# Tuning an antibody against the Spt7 bromodomain

The target is the bromodomain of Spt7, a subunit of the SAGA transcriptional coactivator complex in Saccharomyces cerevisiae. The site spans helices and neighboring loops, and its surface mixes many lysines with acidic, polar and aromatic side chains.

Target sequence: IGQEELYEACEKVVLELRNYTEHSTPFLNKVSKREAPNYHQIIKKSMDLNTVLKKLKSFQYDSKQEFVDDIMLIWKNCLTYNSDPSHFLRGHAIAMQKKSLQLIRMI

The binder is an antibody Fv, made of a heavy variable domain (VH) and a light one (VL).

Starting sequences: VH: QVQLQQSGPRLVRPSQTLSLTCAISGDSVSSTSAIWSWIRQSPSRGLEWLGRTYYLSSWRNDYAVSVKSRITVNPDTSRNQFTLQLNSVTPEDTALYYCARFGIDDDTSIELYFDYWGQGTLVTVSS VL: QSALTQPASVSGSPGQSITISCTGTSSDVRVIMFVNWYQQHPDKAPKVLLYEVSKRPSGVSSRFSGSKSGNTASLTISGLQAEDQADYHCSSRISRESLVFGGGTKLTVL

Structure prediction before any mutation:
């Protein structure tokens, strides 16, 4: 797959994920240290949908797998940090993970 | 504080290989927060990015199309340095050569900017 | 020629504001979406002033600001000072194998 074709496919995926607003809103921007004390002690590499889009638009992804790894990291971080099974963000992360798996098959 | 110290010959004959070394102090060549780059500057072409080496899960190299067939950039973790090899030089390769560190955000892995530069090495390619 | 075009020179008097442009030669606006700006004094290596169009690294004066509109990024220097006399380069990564610099702009402080 050519570099521009990969770019366009990944862009479509990340934009559709952003537009899934019932669940995507908590994951649009980098997690604030004010809102999540000790986040950086638990999560070593943070990720969010707008950061993925920025990396894509600045040509930082060389493969589908690199893009997918960053996308899936968003949900993994949420589930890791919010380990209480009843935490409301877990449901959003699980919904986004499912949507991501459906969308990345189209790349 | 990061410092980059360049070394290598100032005069290279046409058809030979230009070899430069950039020694790093205050950081590691294997840092996941840095990309190690070579850039040259000439009056006719201005600043010209040549290539880079960096470690993200594995060692990677990217080279400018204009020199890709002739260039190699290698890290040396034991000496904490990286090198430029440019084969088959012509007088058009005469330039001031810089090594530079391109910073990466530790948290998000976003590429940032060239934050540290070597002192520059003027390399003349001439008979 | 470079994918980024800058004027060869600009000039201004102390205390004035000046603007240096950086325009993509292609209609692809990604070329200037995340432009960086570097200042270079004679016989010195470049030094970053701005990244991602308008962000300032720690230690860079707020007299330096950046913006973009259409296919053009701009560096503005307010309160022009004698030490601002230097070359200014814009730069952008436009593919895995292509990081480009503009041709540079020589700023003369009158």
């Amino acid at each position: 797959i050519g570099q521009e074709e990969l770019y366009e496919a990944c862009e479509k995926v990340v934009l559709e994920l952003r537009n899934y607003t019932e669940h995507s809103t908590p994951f649009l921007n980098k997690v604030s240290k004010r809102e999540a004390p000790n986040y950086h002690q638990i999560i070593k590499k943070s990720m969010d949908l707008n950061t993925v889009l920025k990396k894509l638009k600045s040509f930082q992804y060389d493969s589908k797998q690199e893009f997918v790894d960053d996308i899936m990291l968003i949900w993994k971080n949420c589930l890791t940090y919010n380990s209480d099974p009843s935490h409301f963000l877990r449901g959003h992360a699980i919904a986004m993970q499912k949507k991501s798996l459906q969308l990345i098959r189209m790349i | 504080q990061v410092q980059l110290q360049q070394s290598g010959p100032r005069l290279v004959r046409p058809s030979q290989t230009l070899s430069l070394t950039c020694a790093i102090s205050g950081d590691s060549v294997s840092s996941t927060s840095a990309i190690w780059s070579w850039i040259r500057q000439s009056p006719s072409r201005g600043l010209e990015w040549l290539g880079r080496t960096y470690y993200l899960s594995s060692w990677r190299n990217d080279y400018a199309v204009s020199v890709k067939s002739r260039i190699t950039v290698n890290p040396d973790t034991s000496r904490n340095q990286f090198t430029l090899q440019l084969n088959s030089v012509t007088p058009e390769d005469t330039a001031l050569y810089y090594c530079a560190r391109f910073g990466i955000d530790d948290d998000t892995s976003i590429e940032l900017y060239f934050d540290y530069w070597g002192q520059g090495t003027l390399v003349t390619v001439s008979s | 020629q470079s994918a980024l075009t800058q004027p060869a020179s600009v000039s201004g008097s102390p205390g004035q504001s000046i603007t240096i442009s950086c325009t993509g030669t292609s209609s692809d606006v990604r070329v200037i979406m995340f432009v960086n700006w570097y200042q270079q004094h004679p016989d010195k290596a470049p030094k970053v002033l701005l990244y991602e169009v308008s962000k300032r690294p720690s230690g860079v004066s707020s007299r330096f600001s950046g913006s973009k509109s259409g296919n053009t990024a701009s560096l503005t220097i307010s309160g022009l000072q004698a030490e601002d006399q230097a070359d200014y380069h814009c730069s952008s990564r436009i593919s895995r194998e292509s990081l480009v610099f503009g041709g540079g702009t020589k700023l003369t402080v009158l």

Residues are numbered sequentially along each chain, not by an antibody scheme, and binder residues carry a VH or VL prefix. None of these binders has been made or tested, so every structure and binding effect is a prediction. Each candidate makes one swap in the parent, the best design so far, and is compared with it.

## CDR-H3 at the center of the site

Does VH E111H affect how the antibody binds the target? It seems to: predicted binding weakens sharply. In the parent, this CDR-H3 glutamate rests against target Gln60 and shares a backbone hydrogen bond with it. With histidine, the antibody has no reliable modelled position on the target, so there are no new contacts to interpret. Losing a negative charge near a lysine-rich surface may matter, or the ring may disturb the loop. The glutamate stays.

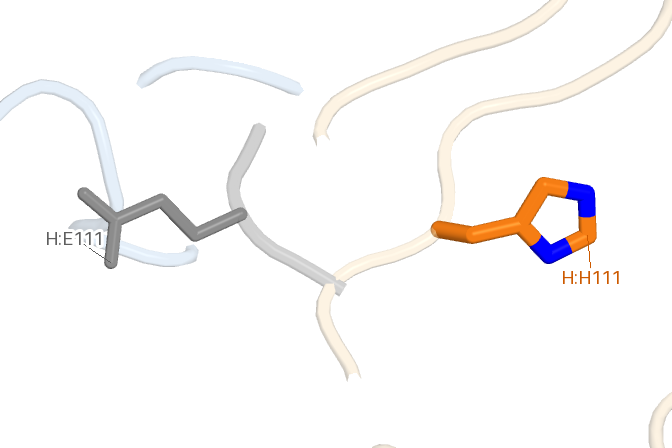
VH E111H, with the old binder laid onto the new pose, the old side chain gray and the new one orange; target residues, otherwise blue, are too distant to draw. In every panel, a dashed line is a polar contact in that particular model; the discussion ignores those that don't recur across predictions.

Does the VH T108D variant still hold onto the target as well as before? No, it is predicted to hold on far less well. VH Thr108 nestles against target Lys30 and Thr51, whereas the aspartate version yields no trustworthy bound arrangement. An acid beside a lysine looks attractive, but this spot may need threonine's methyl group, and partly burying a charge is costly. The parent keeps threonine.

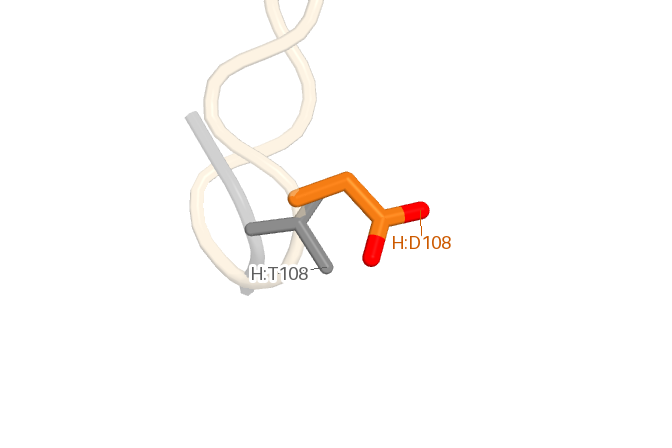
VH T108D, with the old binder laid onto the new pose and no target residue near enough to draw.

## CDR-L1 along the flank

Does VL R30W improve recognition of the target? No, predicted recognition probably worsens. VL Arg30 forms a salt bridge with target Glu4 and lies against target Tyr7 and Phe59. Tryptophan instead meets target Leu53 and Lys57, while VH Thr108, VH Ile110 and VL Met33 each lose some packing. The rigid, neutral ring may shift the antibody in a way that a flexible, positive side chain does not. The swap is dropped.

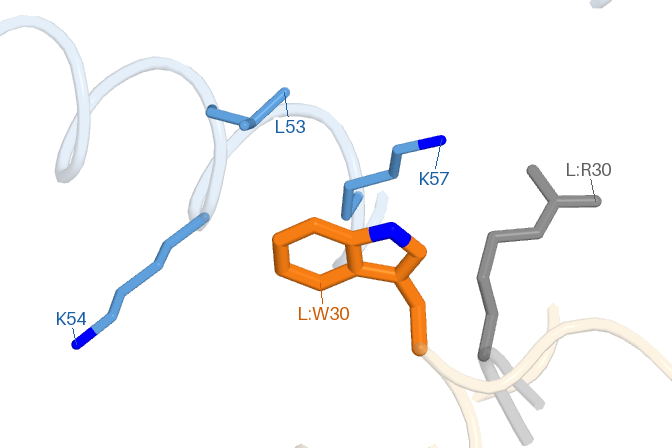
VL R30W, with the old binder laid onto the new pose, beside target Leu53, Lys54 and Lys57.

## The heavy-chain loops around target Gln60

Does VH S109G change how the antibody binds? It seems to: predicted binding improves. The CDR-H3 serine only grazes target Lys45, Lys55 and Gln60, and glycine still brushes the last two. Next door, however, VH Thr108 gains a backbone hydrogen bond with target Lys55. Glycine allows backbone angles that other residues resist, which may let the loop settle more closely. This candidate becomes the parent.

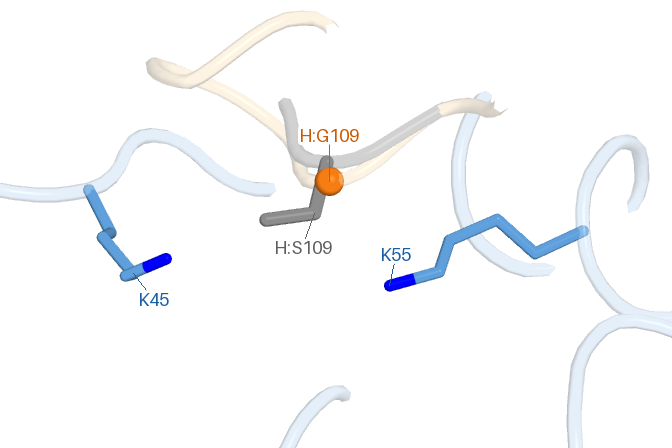
VH S109G with target Lys45 and Lys55.

Does the VH L56K variant hold on as well as its parent? Yes, and it is predicted to do far better. Leucine at this CDR-H2 position has no lasting contact with the target. Lysine forms a salt bridge with target Glu66 and a hydrogen bond to the backbone of target Gln60, while VH Thr108 gains packing against target Ser46. A long side chain with a positive tip appears well suited to this acidic corner. The swap is carried forward alongside VH S109G.

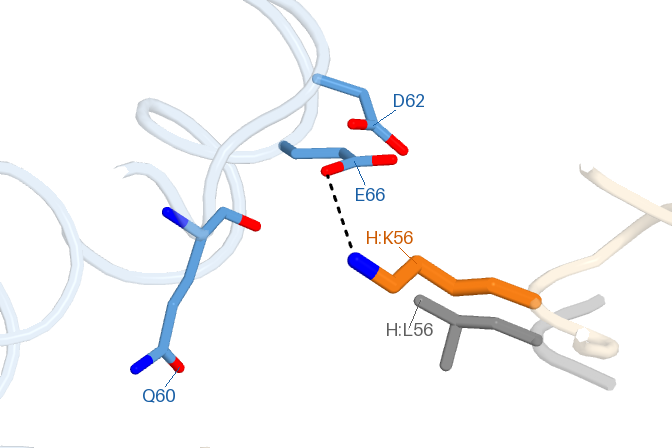
VH L56K with target Gln60, Asp62 and Glu66.

Does VH R60K confer improved recognition? No, predicted recognition is about the same. VH Arg60, also in CDR-H2, makes salt bridges with target Asp62 and Glu66, whereas lysine only just reaches the former. Losing those bridges costs surprisingly little, perhaps because VH Lys56 already serves this patch, or because VL Arg96 gains a hydrogen bond to the backbone of target Gln60. The parent retains arginine.

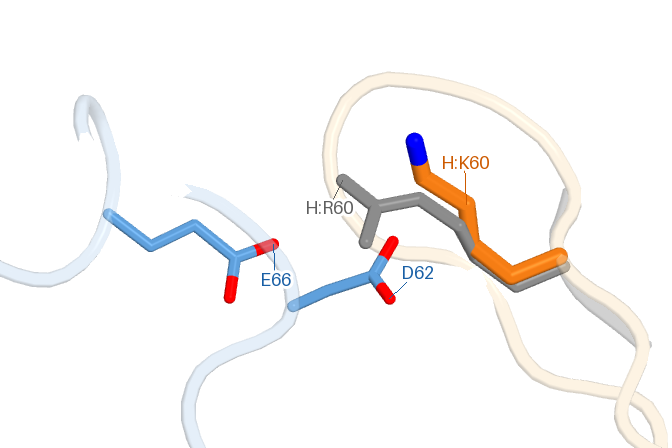
VH R60K with target Asp62 and Glu66.

## Side chains in CDR-L3, CDR-H1 and CDR-H3

Does VL R93I make a difference to binding? Apparently so: modelled binding weakens. Both arginine and isoleucine merely skim target Ser58 and Phe59 from CDR-L3, so direct contacts do not explain the result. Elsewhere, VL Arg96 gains contacts, but VH Asp107 loses packing against target His40, and VH Thr108 against target Lys30 and Ser46. VL Arg93 may therefore help position the neighboring loops, and it stays.

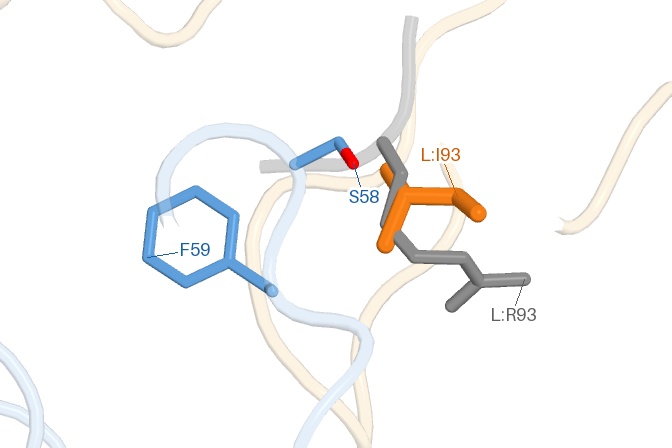
VL R93I with target Ser58 and Phe59.

Does the VH I35A variant keep its grip on the target? Yes, it is expected to hold on about as well. Neither isoleucine nor alanine at this CDR-H1 position touches the target consistently. A little CDR-H3 packing against target Lys30 and Thr51 disappears, with no evident penalty. The larger side chain seems dispensable for the interface, but trimming it gains nothing, so the parent is unchanged.

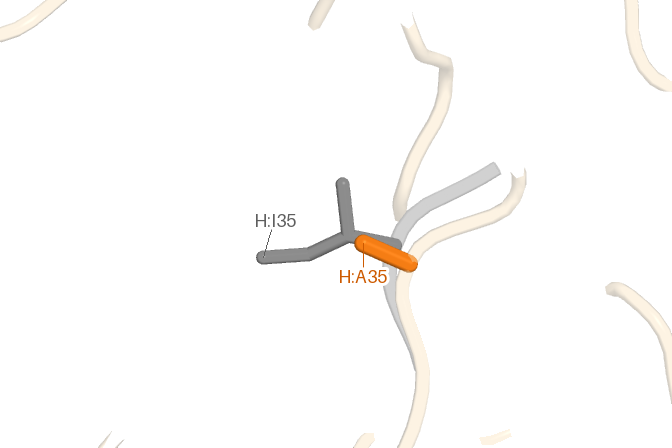
VH I35A, with no target residue close enough to show.

Does VH I110Q improve recognition? No, computed recognition is essentially unaffected. The CDR-H3 isoleucine lies against target Thr51, Lys54 and Lys55, and glutamine keeps the first and last of these contacts. Its methylene groups can plausibly supply enough packing, which suggests that the position need not be strictly hydrophobic. Isoleucine remains in the parent.

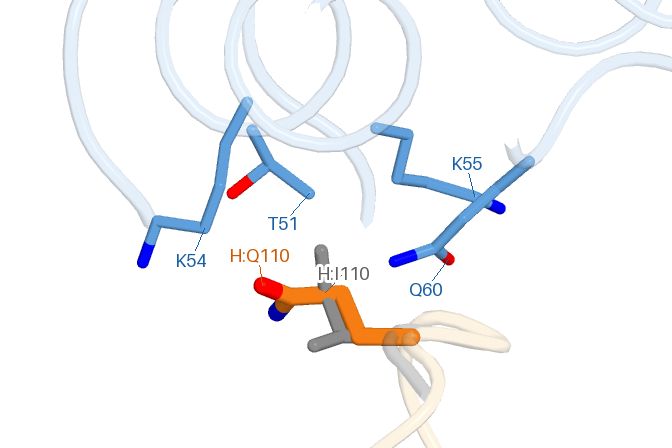
VH I110Q with target Thr51, Lys54, Lys55 and Gln60.

## CDR-L3 near target Gln3

Does VL E97S affect how the antibody binds? It doesn't appear to: predicted binding is about level. VL Glu97 hydrogen-bonds to target Gln3, while the shorter serine makes no persistent contact. Such a bond can be worth little when water can satisfy both partners instead, which may be the case here. The swap is not kept.

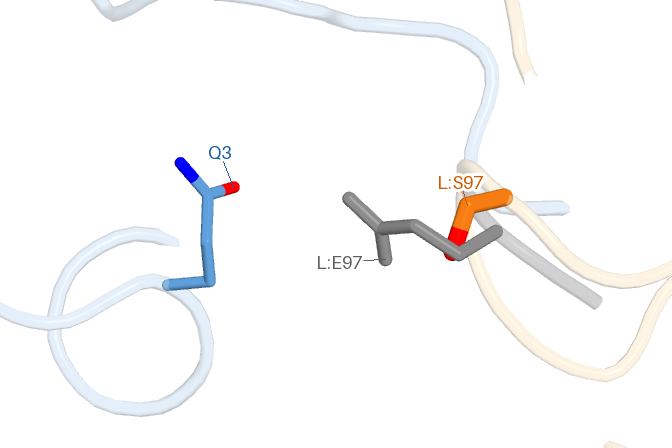
VL E97S with target Gln3.

Does the VL S95R variant still hold on as well as before? Yes, just about as well in the prediction. Serine lightly touches target Phe59, and arginine adds only a glancing contact with target Gln3. Elsewhere, VH Lys56 gains a salt bridge with target Asp62 and VL Arg96 bonds to the backbone of target Tyr61, but VL Asp28 comes near the like-charged target Glu4. These changes may offset one another, and serine stays.

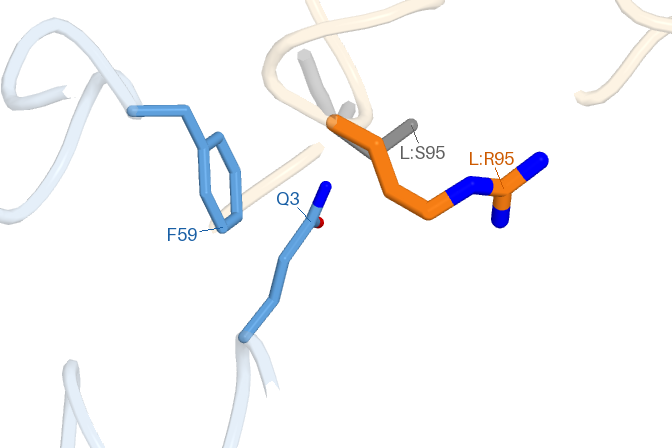
VL S95R with target Gln3 and Phe59.

Does VL E97N bring better recognition? No, modelled recognition hardly moves. Asparagine reduces the hydrogen bond with target Gln3 to a passing touch. VL Arg96 gains a bond to the backbone of target Tyr61, while VH Arg60 loses its salt bridge with target Asp62. Together with the serine result, this suggests that neither the charge nor the hydrogen bond of VL Glu97 is essential. The parent stands.

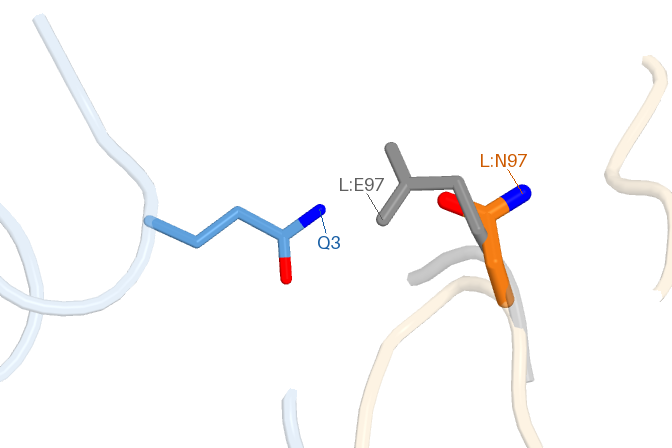
VL E97N with target Gln3.

## CDR-H3 and CDR-L1 beside the target's lysines

Does VH D107R alter binding? It seems to: predicted binding weakens. VH Asp107 forms a salt bridge with target Lys30 and both packs against and hydrogen-bonds to target His40 and Ser46. Arginine keeps the histidine contacts, but holds the serine only backbone to backbone, loses the salt bridge and brings its positive charge near target Lys33. VH Thr108 also loses packing. This basic patch appears to prefer a short acid, so aspartate stays.

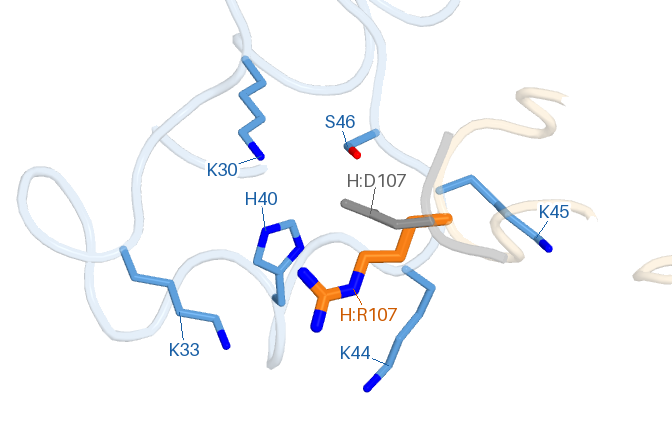
VH D107R with target Lys30, Lys33, His40, Lys44, Lys45 and Ser46.

Does the VL M33D variant hold the target as firmly as the parent? No, it is predicted to hold on less well. The CDR-L1 methionine leans on target Lys57, but aspartate finds no stable partner, and VL Glu52 loses its packing against target Lys54. Polar contacts gained elsewhere do not make up the difference. Lysine has a long hydrocarbon stem as well as a charged tip, and methionine probably uses that stem in a way a short acid cannot. The swap is discarded.

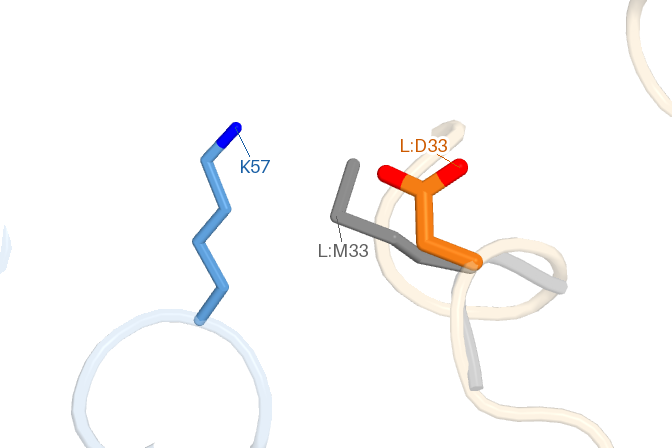
VL M33D with target Lys57.

Does VL R30K confer improved recognition of the target? Yes, predicted recognition improves slightly. Lysine trades arginine's salt bridge with target Glu4, and its packing against target Tyr7 and Phe59, for a hydrogen bond to that tyrosine. VH Gly109 gains a backbone hydrogen bond with target Gln60, although VL Glu52 loses packing against target Lys54. Unlike tryptophan, lysine stays flexible and positive, and its smaller tip may let the antibody seat a little better. The swap is kept.

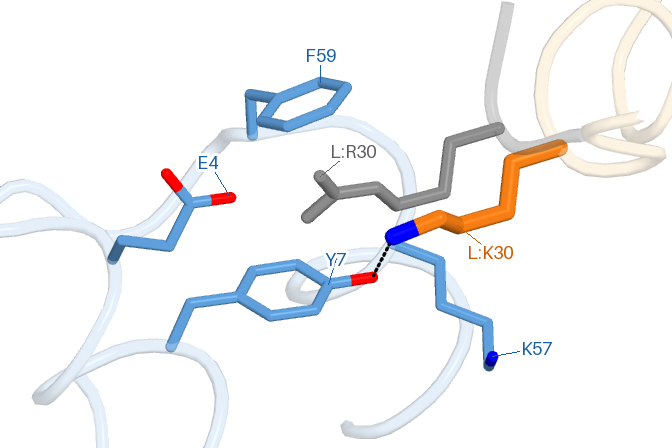
VL R30K with target Glu4, Tyr7, Lys57 and Phe59.

## The interface as a whole

The best design combines VH L56K/S109G with VL R30K. It is predicted to bind far better than the starting antibody, and its interface is modelled with confidence.

Final sequences: VH: QVQLQQSGPRLVRPSQTLSLTCAISGDSVSSTSAIWSWIRQSPSRGLEWLGRTYYKSSWRNDYAVSVKSRITVNPDTSRNQFTLQLNSVTPEDTALYYCARFGIDDDTGIELYFDYWGQGTLVTVSS VL: QSALTQPASVSGSPGQSITISCTGTSSDVKVIMFVNWYQQHPDKAPKVLLYEVSKRPSGVSSRFSGSKSGNTASLTISGLQAEDQADYHCSSRISRESLVFGGGTKLTVL

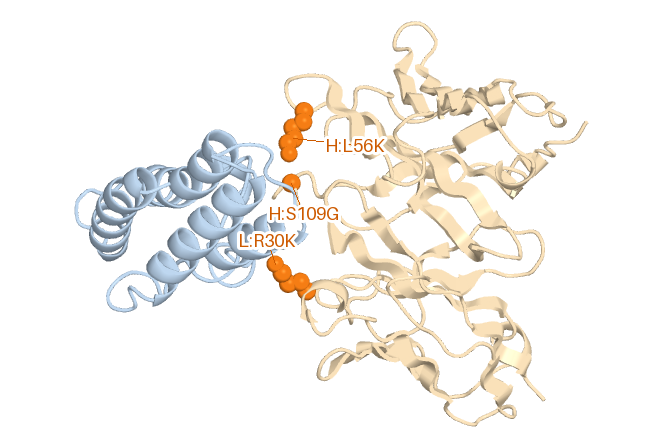
The final complex, with the target pale blue, the binder pale orange and the changes at VH L56K/S109G and VL R30K as orange spheres.

The predictions favor a binder centered on CDR-H3. That means a short acid at VH 107 for target Lys30, His40 and Ser46, threonine for packing at VH 108, glycine at VH 109, and glutamate at VH 111 against target Gln60. VH 110 accepts either isoleucine or glutamine.

Around that loop, they favor positive side chains facing target Asp62 and Glu66, above all lysine at VH 56, accompanied by arginine or lysine at VH 60. VL Arg96 joins this patch, while VL Phe34 and VL Glu52 meet target Lys54, though no candidate varies these light-chain residues. Elsewhere in the light chain, the preferred choices are lysine at VL 30, methionine at VL 33 and arginine at VL 93. The swaps tried at VH 35, VL 95 and VL 97 make little difference.

The predictions argue against reversing the charge at VH 107, placing histidine at VH 111 or isoleucine at VL 93, and probably against a bulky aromatic at VL 30. They also discourage adding an acid simply because a target lysine is nearby: at VH 108 and VL 33, a neutral side chain that packs against the lysine is favored over aspartate.